The target was a bacterial RNA-binding S4 domain-containing protein.

Target sequence: MADAPKSVRIDKWLWAARMFKTRSSASTACSAGHVKIDGESVKASKGVKPGDRIDVLTPGGPRELEVVALGERRGPASVARTLYVDHTPAPPPKEERVVVAERERGAGRPKKKELRELRKLRGY

Starting nanobody, numbered sequentially along the chain: EVQLVESGGGLVQPGRSLTLSCAASGFTSDIDFMGWYRQAPGKQRELVAAIVADKPSYADSVKGRFTISRDNAKNSIYLQMNSLRPEDTALYYCAARDIDSNILYWGQGTQVTVSS

Predicted structure:
Amino acid sequence: MADAPKSVRIDKWLWAARMFKTRSSASTACSAGHVKIDGESVKASKGVKPGDRIDVLTPGGPRELEVVALGERRGPASVARTLYVDHTPAPPPKEERVVVAERERGAGRPKKKELRELRKLRGY
Amino acid sequence: EVQLVESGGGLVQPGRSLTLSCAASGFTSDIDFMGWYRQAPGKQRELVAAIVADKPSYADSVKGRFTISRDNAKNSIYLQMNSLRPEDTALYYCAARDIDSNILYWGQGTQVTVSS
Repeated sequence: MADAPKSVRIDKWLWAARMFKTRSSASTACSAGHVKIDGESVKASKGVKPGDRIDVLTPGGPRELEVVALGERRGPASVARTLYVDHTPAPPPKEERVVVAERERGAGRPKKKELRELRKLRGY
Repeated sequence: EVQLVESGGGLVQPGRSLTLSCAASGFTSDIDFMGWYRQAPGKQRELVAAIVADKPSYADSVKGRFTISRDNAKNSIYLQMNSLRPEDTALYYCAARDIDSNILYWGQGTQVTVSS
């Protein structure tokens, strides 16, 4: 009987992904209807799987997340971002850009090199 | 300057196999995520398979039929698609994320059509 528990509760996953500072705040967000899958609010106990799309209202604003890995422990930001891909709308491309790029939110501050590259790409 | 180039798409009969390839170039740091997505007409783009920290993950709809692999020396990933079904018909995209910038890059897509 007993099944292997490779299922992670959405409140724990959101906390591990650093969308909320505490598990309690992640659970509260679920109860408040701030966490949705397919447009429907989900309970904090909802299990997540790779490929799930989660719409979540965080203190930093709305996020559109895709689960790419399961985790139930909270590590540093660099580990947390390996759990998801952030599809929150990116700025529109300038003119006819050859490369389609999407800046993921919540990944920490850009390095000095990244800031130079971003300034260069903005154009004048 | 960053480029992701997909190849290997085409028209195949149901039950057949295809291998997709994606070569990444122009990245100035390591890639911490590479994956395959697909988008069928009128549907949202969805994750098919990914490699994060050298561990593969799969969407339920392809588990057991598709296999993702990575050649780190060439910054390339592959998607072996076995037992193809008409519902696998879609434009398949490669995606890769730069570890330092956290910028997610996308290829132009390669069409896979499964039909008699």

All structures and binding effects described here were predicted by computation, and none was measured.

The first variant carried F33D in CDR1 of the binder, where the phenylalanine had rested against target V68 and V85. The calculation strongly disfavored the swap, and the starting design was retained. No reliable binding pose emerged, probably because a charged aspartate could not cover these nonpolar valines and would have been costly to strip of water beside them.

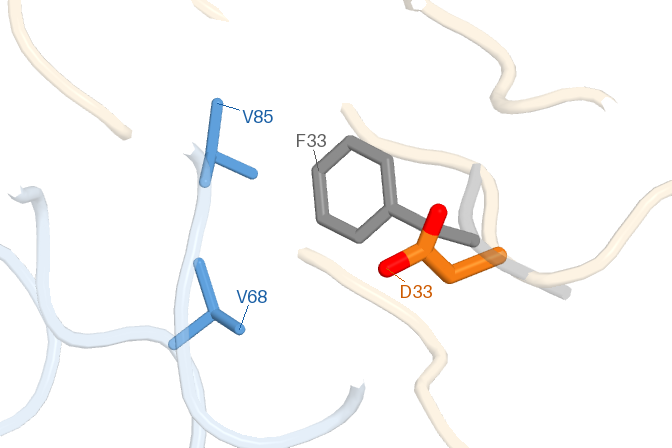
F33D is laid onto the earlier design's pose, with the old side chain in gray, the new one in orange and target V68 and V85 in blue. Dashes in these pictures mark polar contacts in a single prediction; a bond that most other predictions lack is treated as absent in the text.

In CDR3, R97D replaced an arginine that hydrogen-bonded to the backbone of target R81 and Y84. This variant was also heavily disfavored relative to the starting design, and it could not be placed on the target with confidence. Arginine can donate hydrogen bonds to backbone carbonyls from the end of a long side chain, and aspartate presumably had neither the reach nor the donor groups to take over.

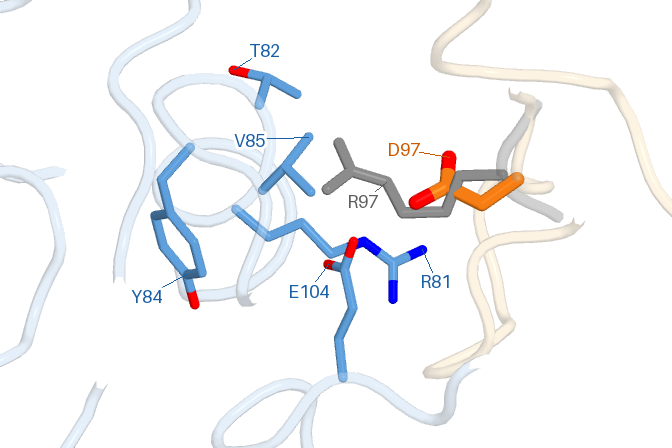
R97D is superimposed on the earlier design's pose near target R81, T82, Y84 and V85.

The swap I103N altered a CDR3 residue that had no persistent contact with the target. It was favored by the calculation, and the variant became the best design so far. N103 made no persistent contact either, but the pose shifted and binder R97 now packed against target R81. The benefit may have been indirect, with the polar residue changing how the loop settled, although the contacts at position 103 did not explain it.

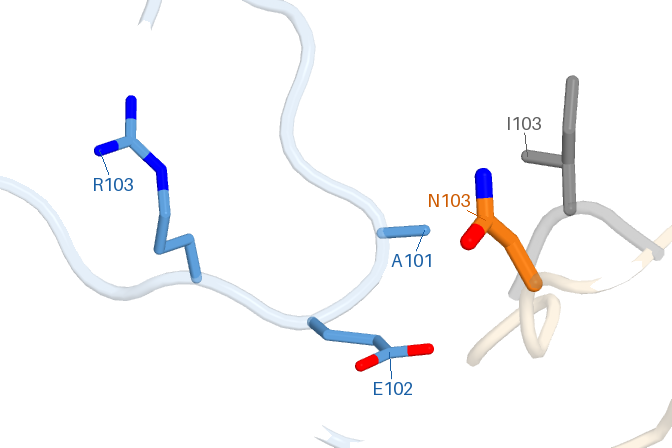
I103N is shown with target A101, E102 and R103.

With I103N in place, D32E lengthened the CDR1 side chain that formed a salt bridge with target R81. The calculation disfavored this variant, so D32 stayed. The glutamate preserved the salt bridge and also lay against R81, but the binder moved and its R97 lost its packing on that same arginine. The extra methylene seemed to support the charge pair only in a geometry less suited to the neighboring contacts.

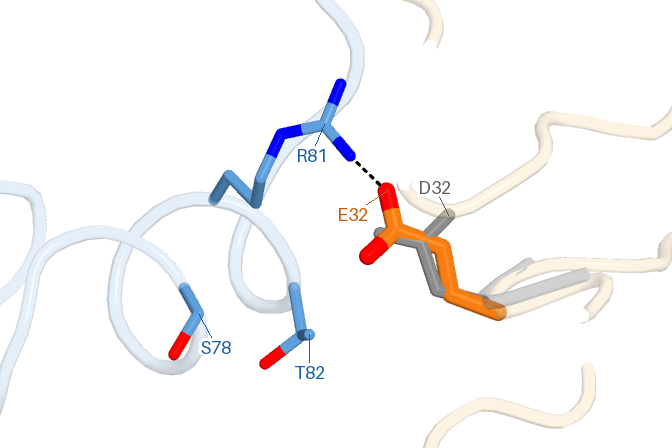
D32E is shown with target S78, R81 and T82, with the old binder laid onto the new pose.

R97W put a tryptophan in place of the CDR3 arginine, which bonded to the backbone of target R81 and Y84 and packed against R81 despite their like charges. The variant was strongly disfavored and was dropped. The prediction gave no dependable pose. Any relief from charge repulsion was apparently outweighed by the loss of backbone hydrogen bonds, which a rigid indole ring would struggle to reproduce.

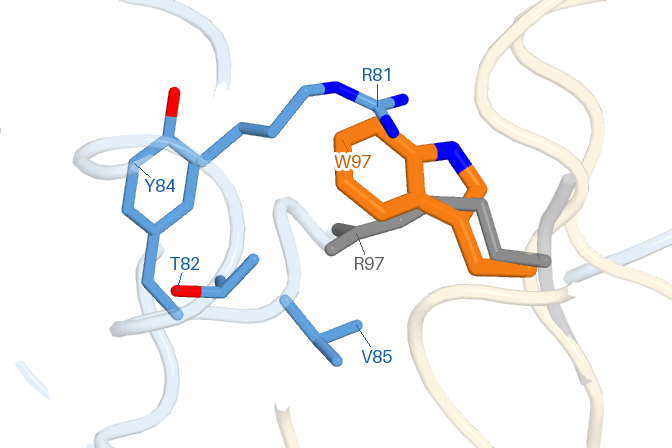
R97W is overlaid on the earlier design's pose beside target R81, T82, Y84 and V85.

Two positions along CDR3, I99T exchanged an isoleucine that only grazed target R81 for a smaller, more polar residue. The calculation was essentially indifferent, and I99 was kept. Threonine made the same marginal contact, while elsewhere binder S57 ceased to pack against target P50. The hydrophobic bulk of I99 thus appeared to contribute little to the interface.

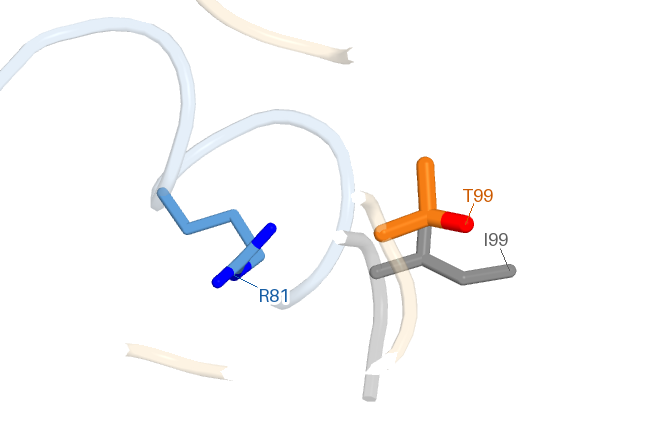
I99T is shown next to target R81.

The next variant introduced S57N in CDR2, where the serine lay against target P50 and hydrogen-bonded to the backbone of target V68. This swap was favored and joined I103N in the best design so far. The asparagine gave up the serine's interactions and instead packed against target V68 and A69. Its somewhat longer side chain may have fitted this loop well enough to compensate for the missing hydrogen bond.

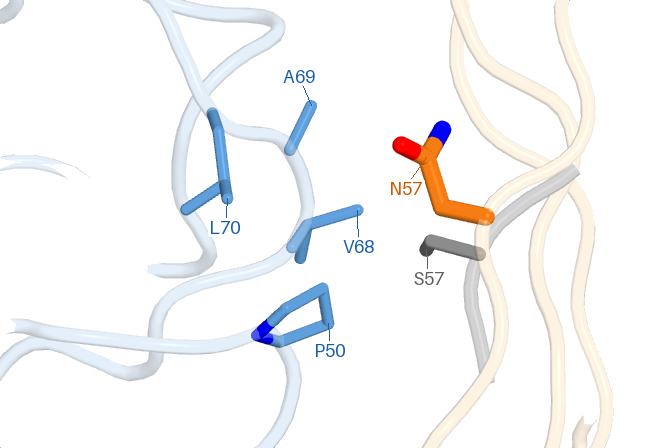
S57N is shown with target P50, V68, A69 and L70.

N57R then placed a long, positively charged side chain where that asparagine met target V68 and A69. The calculation disfavored it by a wide margin, leaving N57 in place. The arginine retained contact with A69 only, and the pose shifted. Binder Y37 gained packing against target H87, but binder L47 lost its contacts with target P50 and G51, as did binder D60 with target K49. Accommodating the arginine probably tilted the framework away from the target's K49–G51 segment.

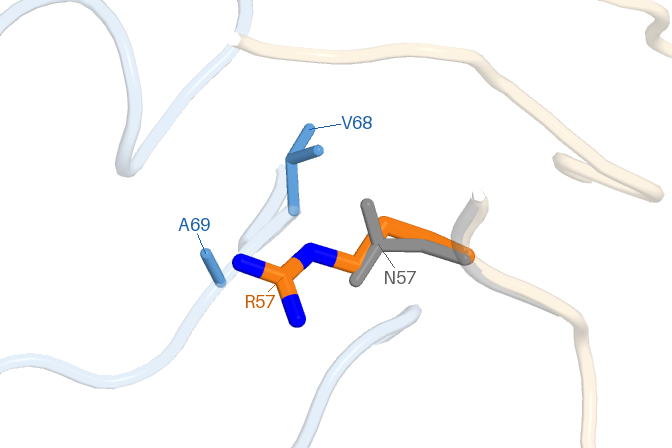
N57R is shown with target V68 and A69, with the old binder superimposed on the new pose.

Back in CDR1, F33G removed the side chain that covered target V68 and V85. The result was strongly disfavored against the best design so far, and no convincing complex was predicted. Because glycine added no charge, this outcome suggested that the loss of nonpolar packing was damaging in itself, although greater backbone flexibility could also have contributed.

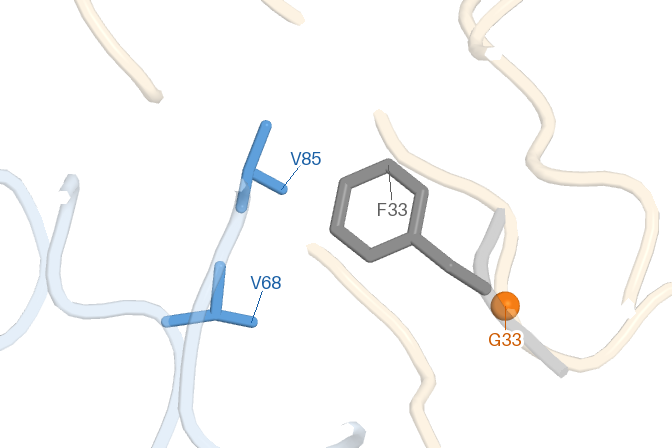
F33G is laid onto the earlier design's pose beside target V68 and V85.

N102K changed a CDR3 asparagine that made only glancing contact with target R81 and D86. The calculation heavily disfavored the variant, and it was not carried forward. Its position on the target was uncertain, and the slight contacts of N102 did not account for so large an effect. An added positive charge near target R81 was one possible cause, and a disturbed loop conformation was another.

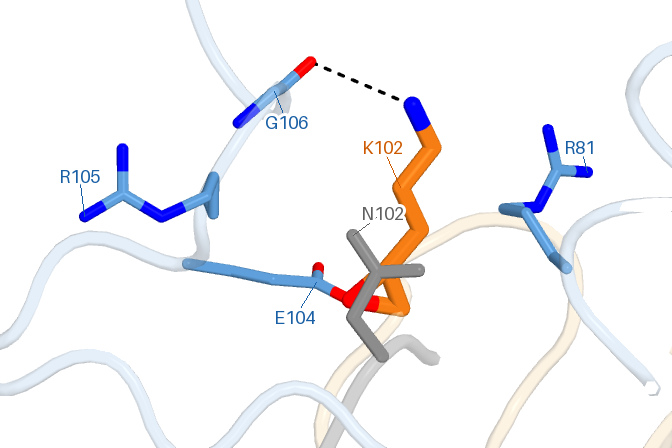
N102K is shown with target R81, E104, R105 and G106.

With D32S, a small neutral residue replaced the CDR1 aspartate that paired with target R81. This swap was sharply disfavored, so the aspartate was again retained. No well-defined pose was obtained. Serine cannot form a salt bridge, and comparison with the milder penalty for D32E implied that the negative charge mattered most at this position, with side-chain length a secondary requirement.

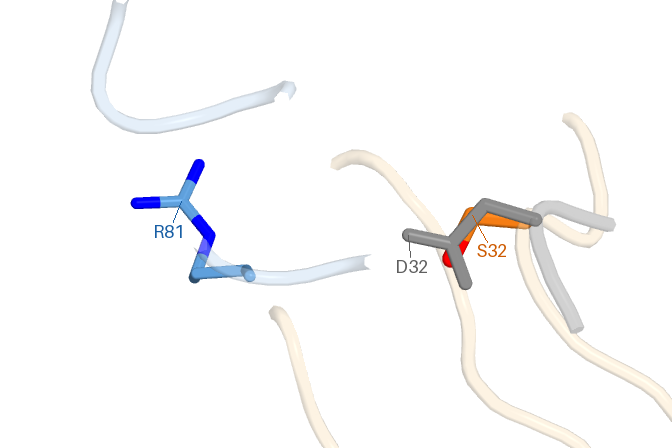
D32S is shown beside target R81.

The swap N57W brought a large aromatic ring to the CDR2 position that rested on target V68 and A69. It was strongly disfavored by the calculation and set aside. The binder could no longer be positioned reliably. As with arginine, the likely difficulty was that this part of the interface had too little room for a large side chain.

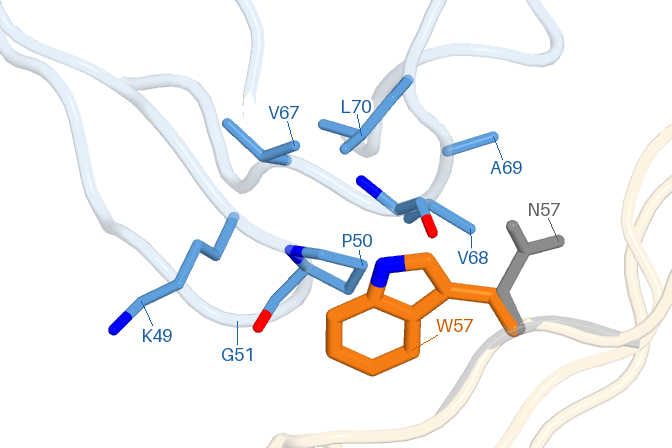
N57W is overlaid on the earlier design's pose among target K49–G51 and V67–L70.

At the same site, N57I replaced the amide lying against target V68 and A69 with a branched hydrocarbon of more comparable size. The calculation disfavored it, though less severely than arginine or tryptophan, and N57 remained. Isoleucine packed against V68 but no longer against A69. In the framework, Y37 gained contact with target H87, L47 moved from target P50 and G51 to E66, and D60 lost its packing on target K49. Branching close to the backbone, or the loss of polarity, may have changed how the binder sat on this loop.

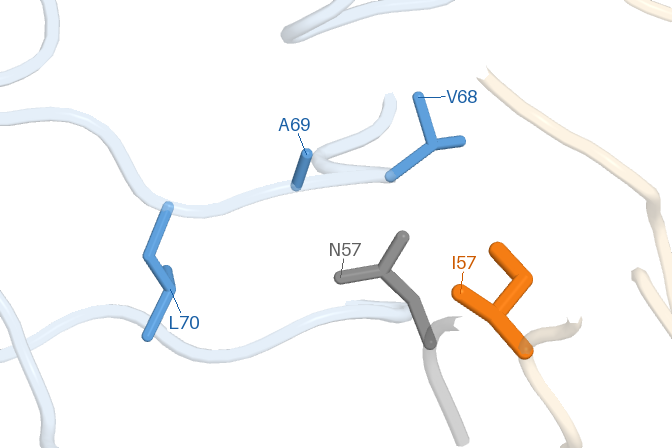
N57I is shown with target V68, A69 and L70.

R97E reversed the charge of the CDR3 arginine that lay alongside target R81 and hydrogen-bonded to the backbone of R81 and Y84. The variant was heavily disfavored and was not kept. It yielded no trustworthy pose, even though glutamate could in principle have attracted R81. Together with the aspartate and tryptophan variants, this suggested that the arginine's backbone hydrogen bonds counted for more than charge complementarity with the nearby side chain.

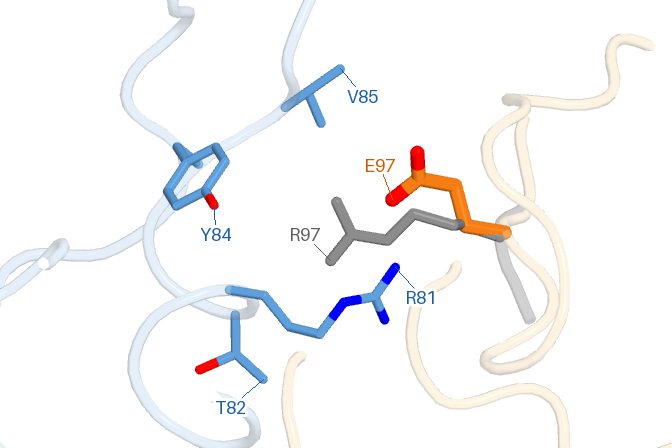
R97E is superimposed on the earlier design's pose near target R81, T82, Y84 and V85.

In F33I, an aliphatic side chain took the place of the CDR1 ring that contacted target V68 and V85. The calculation favored this swap, and it was added to S57N and I103N in the best design so far. I33 kept the contact with V68 and packed against target T82 instead of V85. Binder D32 also gained packing on T82, and binder V52 traded target V68 for A69. The position therefore seemed to need hydrophobic bulk but not an aromatic ring, and the more compact isoleucine may have let CDR1 settle closer to the target helix.

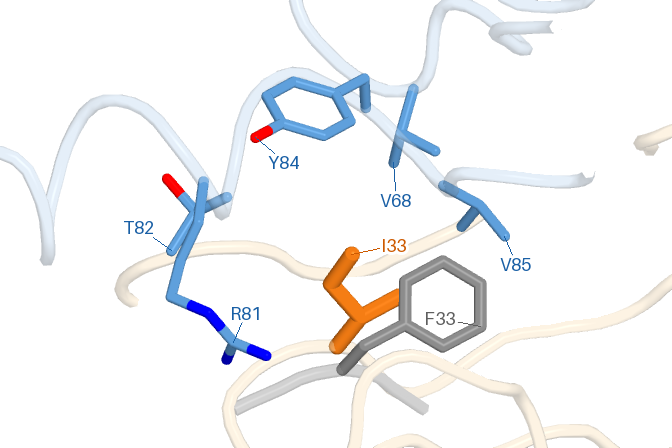
F33I is shown with target V68, R81, T82, Y84 and V85.

On that background, N103K introduced a positive charge at a CDR3 residue that by then lightly brushed target D86. The variant was neither favored nor disfavored to an appreciable degree, and N103 was retained. The lysine formed no lasting contact with D86 or any other target residue. It probably remained exposed to solvent, where either polar side chain would have been tolerated.

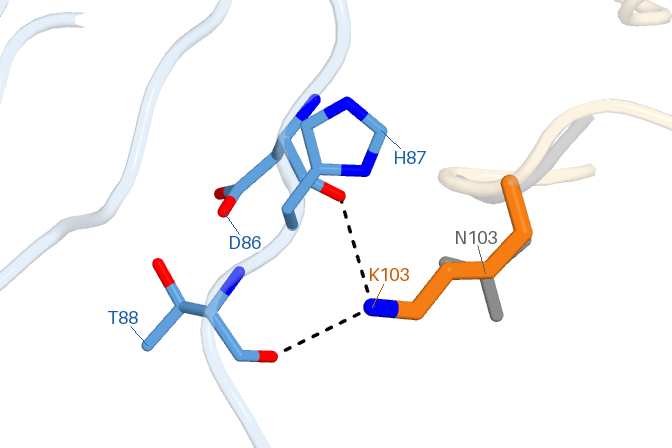
N103K is shown with target D86, H87 and T88.

The best design overall was F33I+S57N+I103N. The calculation strongly favored it over the starting nanobody and predicted its interface with confidence.

Final sequence: EVQLVESGGGLVQPGRSLTLSCAASGFTSDIDIMGWYRQAPGKQRELVAAIVADKPNYADSVKGRFTISRDNAKNSIYLQMNSLRPEDTALYYCAARDIDSNNLYWGQGTQVTVSS

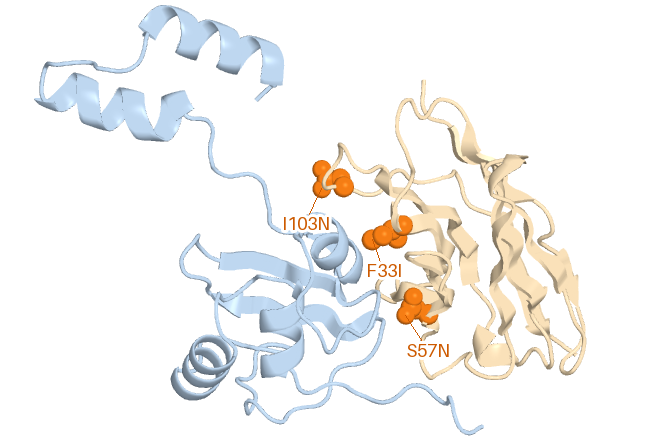
The final complex is shown with the target in pale blue, the binder in pale orange and the side chains of F33I+S57N+I103N as orange spheres.

Taken together, the predictions favored a binder that engaged target R81 with polar groups while covering the nearby surface formed by V68, A69, T82 and V85. Binder position 32 called for a negative charge to pair with R81, with aspartate preferred to glutamate. Position 97 called for arginine, which reached the backbone of target R81 and Y84. Position 33 needed a hydrophobic side chain, with isoleucine preferred to phenylalanine, and position 57 did best with a compact, polar asparagine against target V68 and A69. Polar residues suited position 103, while position 99 accepted either isoleucine or threonine.

Other binder residues completed the modelled interface but were never varied, so their preferences remained unknown. Y37 met target E66, L47 lay against P50 and G51, V52 against A69 and T82, D60 against K49 and L104 against V85, and S101 made a backbone hydrogen bond to R81. The predictions argued against removing the charge at binder position 32, stripping the hydrophobic side chain from 33, placing large or branched nonpolar residues or arginine at 57, introducing lysine at 102, and exchanging R97 for an acidic residue or tryptophan.